Designing an antibody Fv against a cupredoxin domain-containing protein from Hoeflea

How does an antibody hold a surface where lysines and arginines crowd around a small hydrophobic patch? The charged tips want water or an acidic partner, the rings and aliphatic side chains want to be covered, and any loop backbone that gets buried needs hydrogen bonds to replace the water it loses. This is the problem posed by our site, a cluster made mostly of loops on a cupredoxin domain-containing protein from Hoeflea. Every structure and binding effect here is computed, and none is measured.

The target sequence: MSSITRRQFGGVLAAGCAGLLLGAREGRAATTHQIEIKSFHFKPERLVIKAGDTVEWVNHDIAPHTATADDKSWDTKTLRKNKSGSITFADAGTQTYYCKFHRKMVGEIIIE

The starting Fv: VH: QVQLVESGGGVVQPGRSLRLSCAASGFTFSDYSMHWVRQAPGKGLEWVAIIRSDDGKKYYADSVKGRFTISRDNSKNTLHLQMNSLRAEDTAIYYCARDAKYSGYGYSTGIMDVWGQGTTVTVSS VL: QSVLTQPPSVSEAPRQRVTISCSGSSSDMDDLVINWYQQFPGKAPKLLIYYDTLRASGVSDRFSGSKSGTSASLAISGLQSEDEAYYYCAAWDHDIDAMVFGGGTKLTVL

Predicted complex (target, then binder):
Amino acid sequence: MSSITRRQFGGVLAAGCAGLLLGAREGRAATTHQIEIKSFHFKPERLVIKAGDTVEWVNHDIAPHTATADDKSWDTKTLRKNKSGSITFADAGTQTYYCKFHRKMVGEIIIE
Amino acid sequence: QVQLVESGGGVVQPGRSLRLSCAASGFTFSDYSMHWVRQAPGKGLEWVAIIRSDDGKKYYADSVKGRFTISRDNSKNTLHLQMNSLRAEDTAIYYCARDAKYSGYGYSTGIMDVWGQGTTVTVSS
Amino acid sequence: QSVLTQPPSVSEAPRQRVTISCSGSSSDMDDLVINWYQQFPGKAPKLLIYYDTLRASGVSDRFSGSKSGTSASLAISGLQSEDEAYYYCAAWDHDIDAMVFGGGTKLTVL
Repeated sequence: MSSITRRQFGGVLAAGCAGLLLGAREGRAATTHQIEIKSFHFKPERLVIKAGDTVEWVNHDIAPHTATADDKSWDTKTLRKNKSGSITFADAGTQTYYCKFHRKMVGEIIIE
Repeated sequence: QVQLVESGGGVVQPGRSLRLSCAASGFTFSDYSMHWVRQAPGKGLEWVAIIRSDDGKKYYADSVKGRFTISRDNSKNTLHLQMNSLRAEDTAIYYCARDAKYSGYGYSTGIMDVWGQGTTVTVSS
Repeated sequence: QSVLTQPPSVSEAPRQRVTISCSGSSSDMDDLVINWYQQFPGKAPKLLIYYDTLRASGVSDRFSGSKSGTSASLAISGLQSEDEAYYYCAAWDHDIDAMVFGGGTKLTVL
């Protein structure tokens, strides 16, 4: 069965289950986080997520914006007013990014 | 009243220089990026250069790189274009134009919301 | 570098609707922000449309901009003789840090 190998006594038991899916038995569901683009700012400017999570940028400005990785490895492309774009981050690390139309607009995603 | 007025055009021989000026009034000049755009007789619009308000960076069309220099004097509300090594293909009406601002000091939008009436440069032998 | 292509001329009868197209040399027009300018002969250009679809201050609602994945369009409804002019699309190309104008379209009102 599963997955959980614990020497349990009355105190802890987890029938852990799920052997075949061993890597998934306590797996956290992936989360989608939202960053609002408003008044030429990414809100929040700095976001901490876990590997496998998704970030969605939603543009509330009439001006168009992007979220573009500093190293160009990912890009939401142009987000018009009320449009959104998403990026899923598989690997731990730090991703710095900017709006390619407004280069002083910067943000940071920290993937744990 | 927002206004841009160009001056300094004239007739010159190939290889010579001219300096264009653009006087701005009715707005806070130092807050806006500024462009030069030209139009040869009977032809379309051709972008020439920008000077950014936030960092002072300058960008040029390939056709004028190394020959033209854009500059500004914020204390006198003037924009300039120094044109060296002029060629016949530089013959045009030269417009100055204001880059629009929709938030944030110093952003360049690439939208030209105010234009002058132009000054004519003729380069002929 | 992007090249913006416009038809050299379009014409239409008064009170009708006309559309002026603007297509990029690349297939990714969604990454460009298209602005439109009107120019009467002997006059400076005037901004009509910015951010693909927004009208500049004082521009009649007979003018409208749109953009799809392959092209942008300026539409003029209720054509009037005063609409005879040249119309230019333009975009800032962030890859080369330069402004690009289309070749311009002459509108004739028949």

Numbering runs sequentially along each chain and follows no antibody scheme. Binder residues are marked heavy-chain or light-chain, and unmarked residues belong to the target. The starting Fv is the current lead until a design displaces it.

1. Do heavy-chain D54Y and light-chain D30E make the modelled association less stable? Heavy-chain D54, in CDR-H2, forms a salt bridge with K104, while light-chain D30, in CDR-L1, hydrogen-bonds through its backbone to T78. No, predicted stability is about the same, and the current lead stands. The tyrosine packs against K104, and the glutamate only grazes T78. A ring lying along a lysine may compensate for an exposed ion pair, or that pair may be worth little.

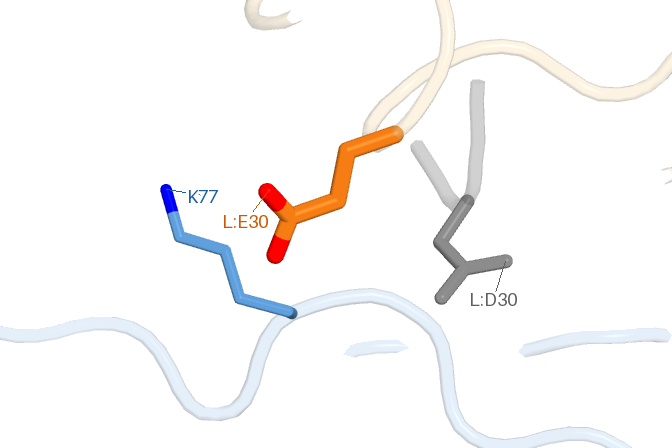
Light-chain D30E beside K77, with the old side chain gray, the new one orange and the target blue, as in the other close-ups. Only one of the repeated predictions is pictured each time, with dashes for its possible hydrogen bonds; the description keeps to bonds found in a majority of the models.

2. Is the pairing of heavy-chain D54L and Y105A harmful or helpful? The aspartate again starts from its salt bridge with K104, and the tyrosine, in CDR-H3, has no lasting contact with the target. Neither, the prediction suggests, so we keep neither edit. Both new side chains lack a steady partner. This time nothing replaces the salt bridge, which suggests that it contributes little in this pose.

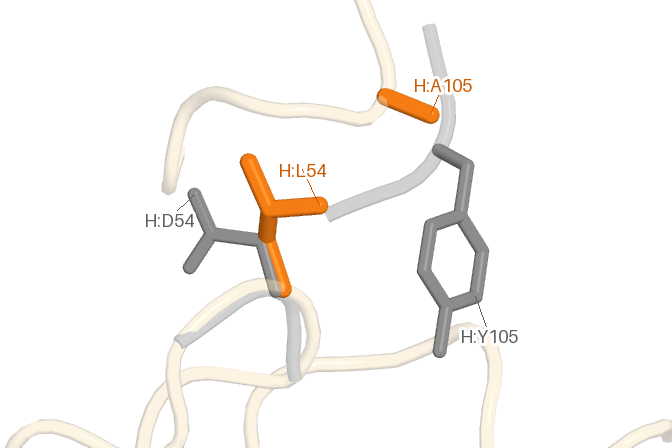
Heavy-chain Y105A and D54L, with the old binder laid onto the new pose and no target residue near enough to draw.

3. If we swap in heavy-chain Y107F and light-chain Y51N, does the binder hold on any differently? The heavy-chain tyrosine, in CDR-H3, lies against F40, H102 and K104, and the light-chain one, in CDR-L2, covers A63 and P64. Not really; the predicted hold is as before, and the current lead stays. The phenylalanine keeps F40 and H102, while the asparagine hydrogen-bonds to the backbone of I62. Heavy-chain Y102 now packs on F40, A63 and P64, perhaps making up for the ring removed from the light chain.

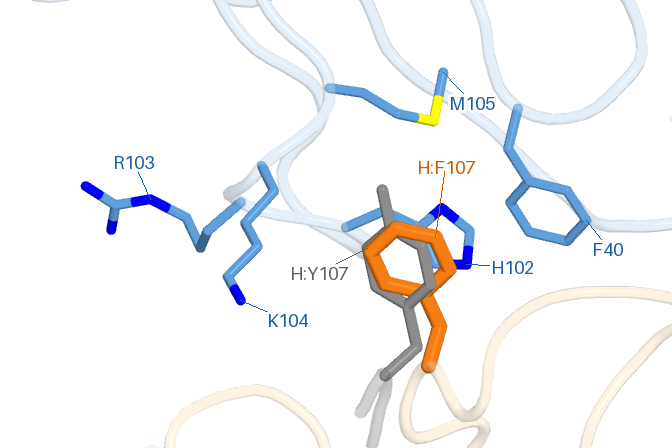
Heavy-chain Y107F with F40, H102, R103, K104 and M105.

4. If the binder carried light-chain L32F and L54F, would its binding get stronger? The first leucine, in CDR-L1, makes a backbone hydrogen bond to R80, and the second, in CDR-L2, just brushes I62. No, computed binding would stay about the same, and both edits are set aside. The bond to R80 survives, as a backbone bond often can when the side chain changes. Light-chain F54 packs against I62, but this added hydrophobic contact brings no evident benefit.

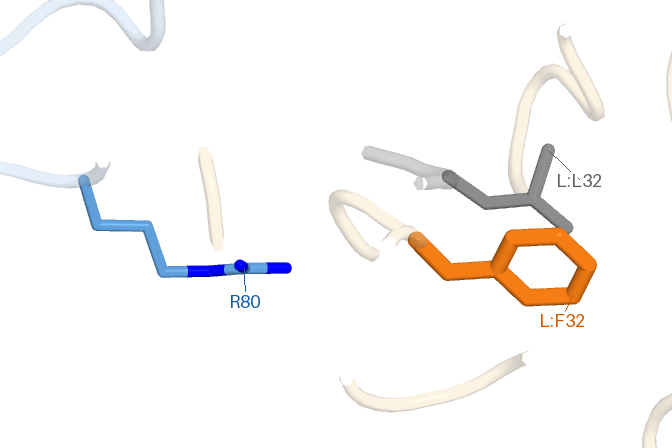
Light-chain L32F next to R80.

5. Does light-chain H94Y give better affinity than the current lead has? This CDR-L3 histidine rests on K100 and F101 and hydrogen-bonds to the backbone of K100. No, predicted affinity is about equal, and the histidine stays. The tyrosine keeps that packing, extends it to R103 and bonds to the backbone of F101 instead, while heavy-chain Y105 comes to rest on S39. One polar ring seems to serve about as well as the other.

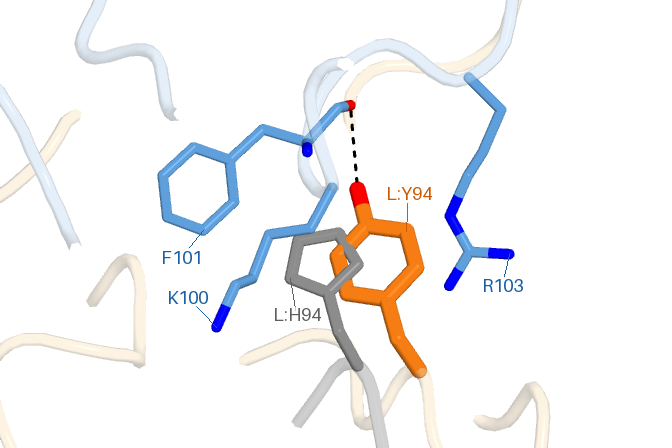
Light-chain H94Y with K100, F101 and R103.

6. Do light-chain D30Q and H94L weaken or strengthen the grip? The aspartate has its backbone bond to T78, and the histidine its packing on K100 and F101 and its bond to the K100 backbone. Neither; the modelled grip is essentially unchanged, as is the current lead. The glutamine's backbone bonds to R80, and light-chain D31 takes over at T78 and packs on K77. The leucine still covers K100 and F101 without a hydrogen bond, hinting that the covering is what matters there.

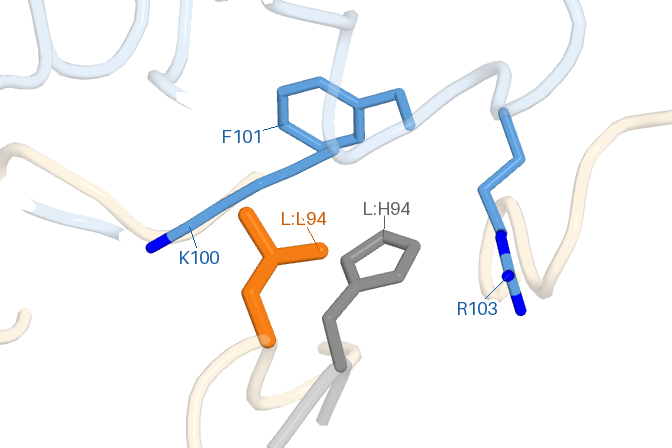
Light-chain H94L with K100, F101 and R103.

7. Do heavy-chain Y107F and light-chain H94F together make the association less stable? The tyrosine sits on F40, H102 and K104, and the histidine on K100 and F101, bonded to the K100 backbone. No, association is predicted to become more stable, and this design becomes the current lead. Heavy-chain F107 packs on H102, R103 and K104, light-chain F94 on K100, F101 and R103, and light-chain D52 settles against R80. Nonpolar rings may suit the hydrocarbon stems of these basic residues, with no polar group to strip of water. Neither edit is tested alone, so the credit belongs to the pair.

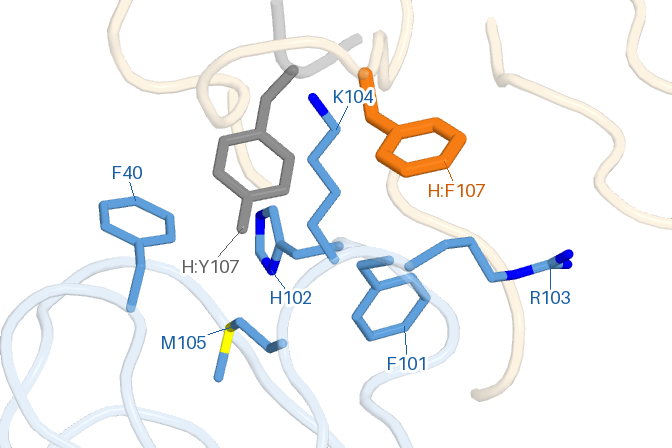
Heavy-chain Y107F with F40, F101, H102, R103, K104 and M105.

8. Are heavy-chain G104Y and F107R, taken together, harmful or helpful? The CDR-H3 glycine makes only glancing contact with F40 and H102, and the phenylalanine lies on H102, R103 and K104. Very harmful, by the prediction, and both are discarded. The variant cannot be placed on the target with confidence, so we have no new contacts to read. An arginine beside R103 and K104 could be repelled, and a tyrosine may not fit where a glycine stood, but we cannot separate these possibilities.

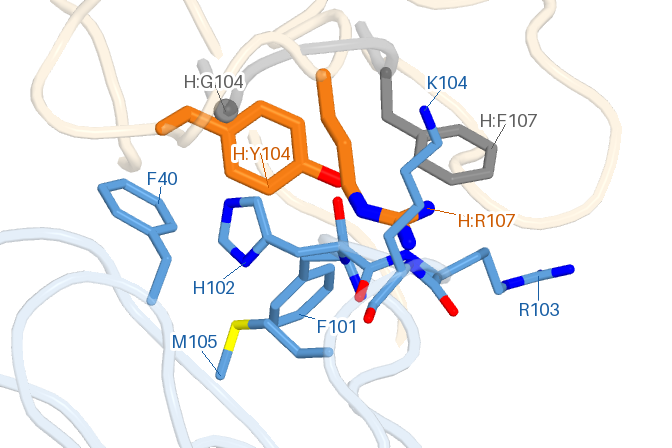
Heavy-chain F107R and G104Y laid onto the earlier design's pose, with F40, F101, H102, R103, K104 and M105.

9. If we swap in light-chain D30Q and F94M, does the binder hold on any differently? The aspartate hydrogen-bonds with T78, and the phenylalanine covers K100, F101 and R103. Yes, it is predicted to lose hold, so the current lead remains. No reliable pose emerges. Since light-chain D30Q is tolerated in design 6, suspicion falls on exchanging a rigid ring for a flexible methionine, although the differing backgrounds leave this uncertain.

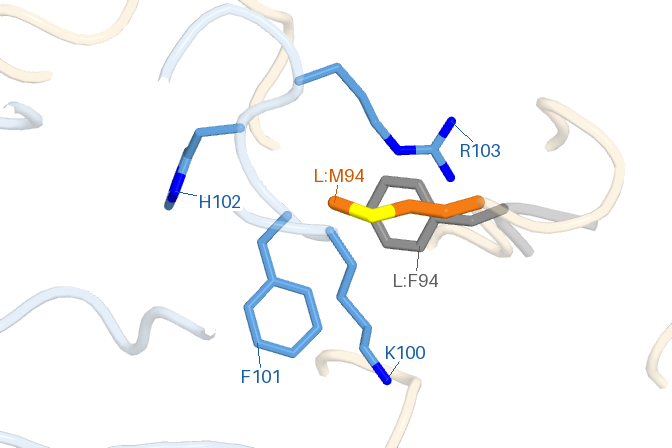
Light-chain F94M laid onto the earlier design's pose, with K100, F101, H102 and R103.

10. If the binder carried heavy-chain G104D and S108N, would its binding get stronger? Both sit in CDR-H3, where the glycine skims F40 and H102 and the serine has no steady partner. Yes, it is expected to get stronger, and both edits enter the current lead. The new side chains hardly touch the target, the aspartate grazing K104 and the asparagine F101 and H102, but the pose shifts. Heavy-chain D55 gains a salt bridge with R103, heavy-chain R52 comes close to that same positive charge, and heavy-chain Y105 bonds backbone to backbone with K104. Meanwhile heavy-chain D54 loses its bridge to K104, and heavy-chain F107 leaves H102 and K104. The benefit probably comes from this reseating.

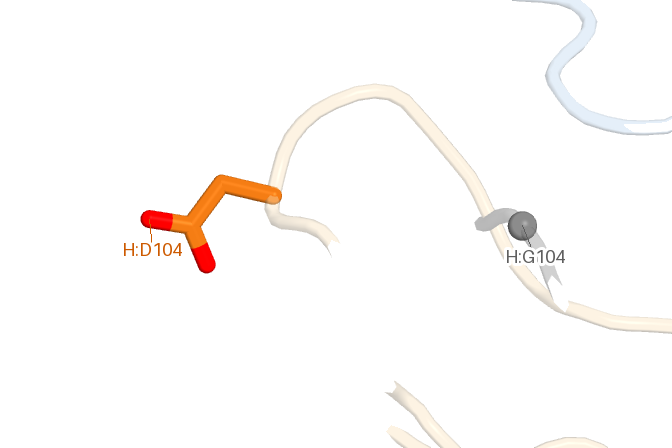
Heavy-chain G104D, with the old binder laid onto the new pose and no target residue near enough to draw.

11. Does heavy-chain D104S give better affinity than the current lead has? The aspartate is only in slight contact with K104. No, computed affinity is about equal, and we keep the aspartate. The serine touches K104 just as lightly. With this edit isolated, we can infer that the gain in design 10 does not depend on a negative charge at this position.

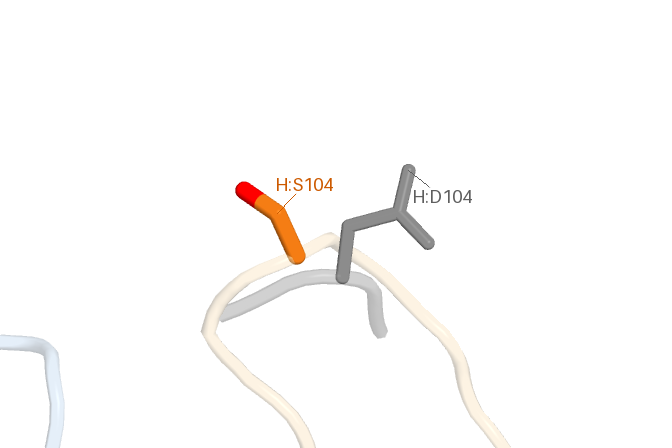
Heavy-chain D104S, with no target residue near enough to draw.

12. Does heavy-chain F107E weaken or strengthen the grip? In the shifted pose, this ring does no more than brush F101. It strengthens the predicted grip greatly, and the glutamate joins the current lead. Its backbone hydrogen-bonds to R103, and its neighbours pair backbone to backbone with the target, heavy-chain G106 with R103 and heavy-chain N108 with F101. Heavy-chain D54 also gains a salt bridge with R103. The glutamate makes no salt bridge itself. More likely, trading an underused ring for an acid that suits the positive surroundings lets CDR-H3 lie closely along the target's backbone.

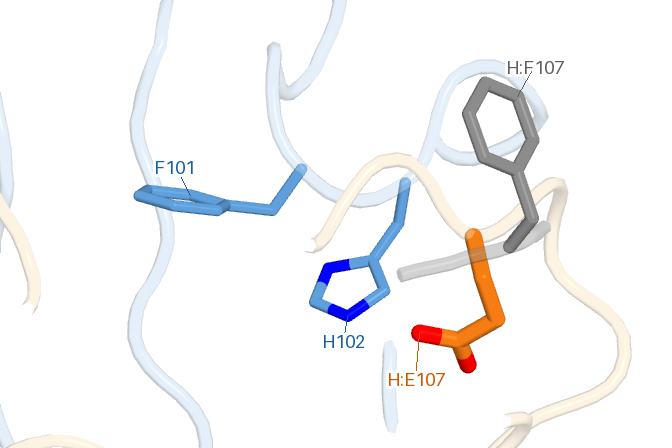
Heavy-chain F107E near F101 and H102.

13. Do heavy-chain E107Y and light-chain L54V make the association less stable? The glutamate has its backbone bond to R103, and the leucine now packs on I62. Yes, the modelled association becomes far less stable, and we drop both edits. The tyrosine packs on and hydrogen-bonds to K104, but the backbone bonds of heavy-chain G106 and N108 vanish. The shorter valine loses I62, which light-chain Y51 picks up. Either edit may contribute, though design 12 supports the idea that a ring at heavy-chain position 107 obstructs the backbone pairing.

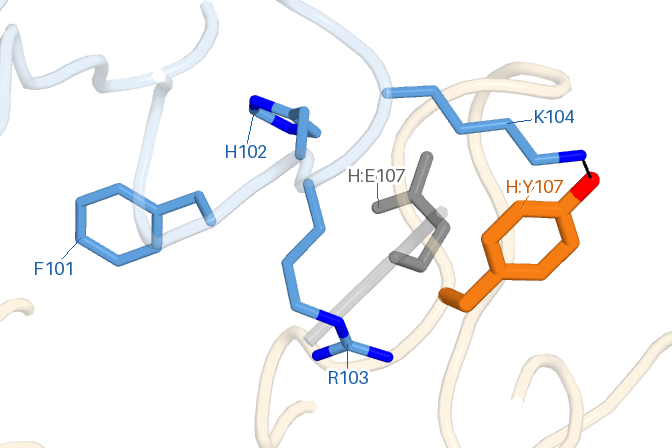
Heavy-chain E107Y with F101, H102, R103 and K104.

14. Is the combination of heavy-chain N108I and light-chain D52E harmful or helpful? The asparagine packs on F101 and bonds to it backbone to backbone, and the CDR-L2 aspartate forms a salt bridge with R80. Markedly harmful, the computation suggests, and the current lead stands. The glutamate keeps the bridge to R80, but the isoleucine scarcely reaches F101. Heavy-chain R52 and D54 leave R103, the latter returning to K104, and new contacts of heavy-chain E107 with H102 and light-chain D30 with T78 evidently do not compensate. A β-branched side chain may distort the backbone that pairs with F101, although the longer light-chain acid cannot be cleared.

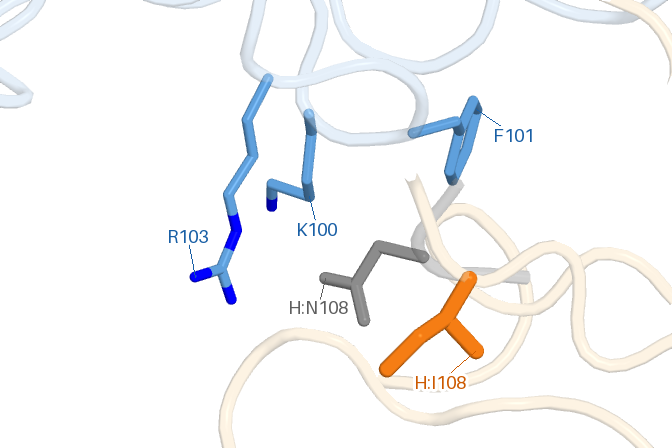
Heavy-chain N108I with K100, F101 and R103.

The best overall is design 12, which carries heavy-chain G104D, Y107E and S108N and light-chain H94F. It has a confidently modelled interface and is predicted to bind far better than the starting Fv.

Its sequence: VH: QVQLVESGGGVVQPGRSLRLSCAASGFTFSDYSMHWVRQAPGKGLEWVAIIRSDDGKKYYADSVKGRFTISRDNSKNTLHLQMNSLRAEDTAIYYCARDAKYSDYGENTGIMDVWGQGTTVTVSS VL: QSVLTQPPSVSEAPRQRVTISCSGSSSDMDDLVINWYQQFPGKAPKLLIYYDTLRASGVSDRFSGSKSGTSASLAISGLQSEDEAYYYCAAWDFDIDAMVFGGGTKLTVL

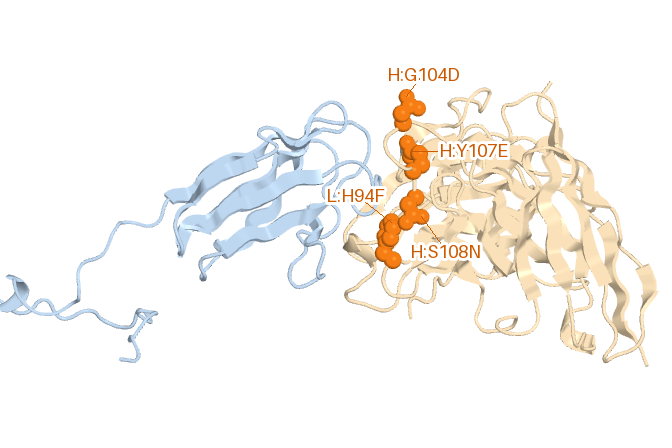
The final complex, with the target pale blue, the binder pale orange and side chains that differ from the start shown as orange spheres.

So what does this target want from a binder? Above all, the predictions favor a CDR-H3 whose backbone, from heavy-chain Y105 to N108, hydrogen-bonds along F101, R103 and K104. That arrangement comes with glutamate at heavy-chain position 107 and asparagine at 108, while either aspartate or serine appears to serve at 104. Heavy-chain Y105, dispensable at the start, now covers F40, H41, K104 and M105.

On the light chain, the predictions favor phenylalanine at position 94 against K100 and F101. The rest of the hydrophobic patch is met by light-chain V33 on P64 and F101, light-chain Y51 on A63 and P64, and light-chain L54 on I62. Acids answer the surrounding charges, with heavy-chain D54 at R103, light-chain D31 at K100 and light-chain D52 at R80, though their individual worth in this pose is untested.

In the final pose, the predictions argue against an aromatic ring at heavy-chain position 107. More tentatively, since each comes paired with another edit, they also disfavor arginine there, tyrosine at heavy-chain 104, isoleucine at heavy-chain 108 and methionine at light-chain 94. The changes to avoid most are those that pull the CDR-H3 backbone away from the target's, even when they offer new side-chain contacts in return.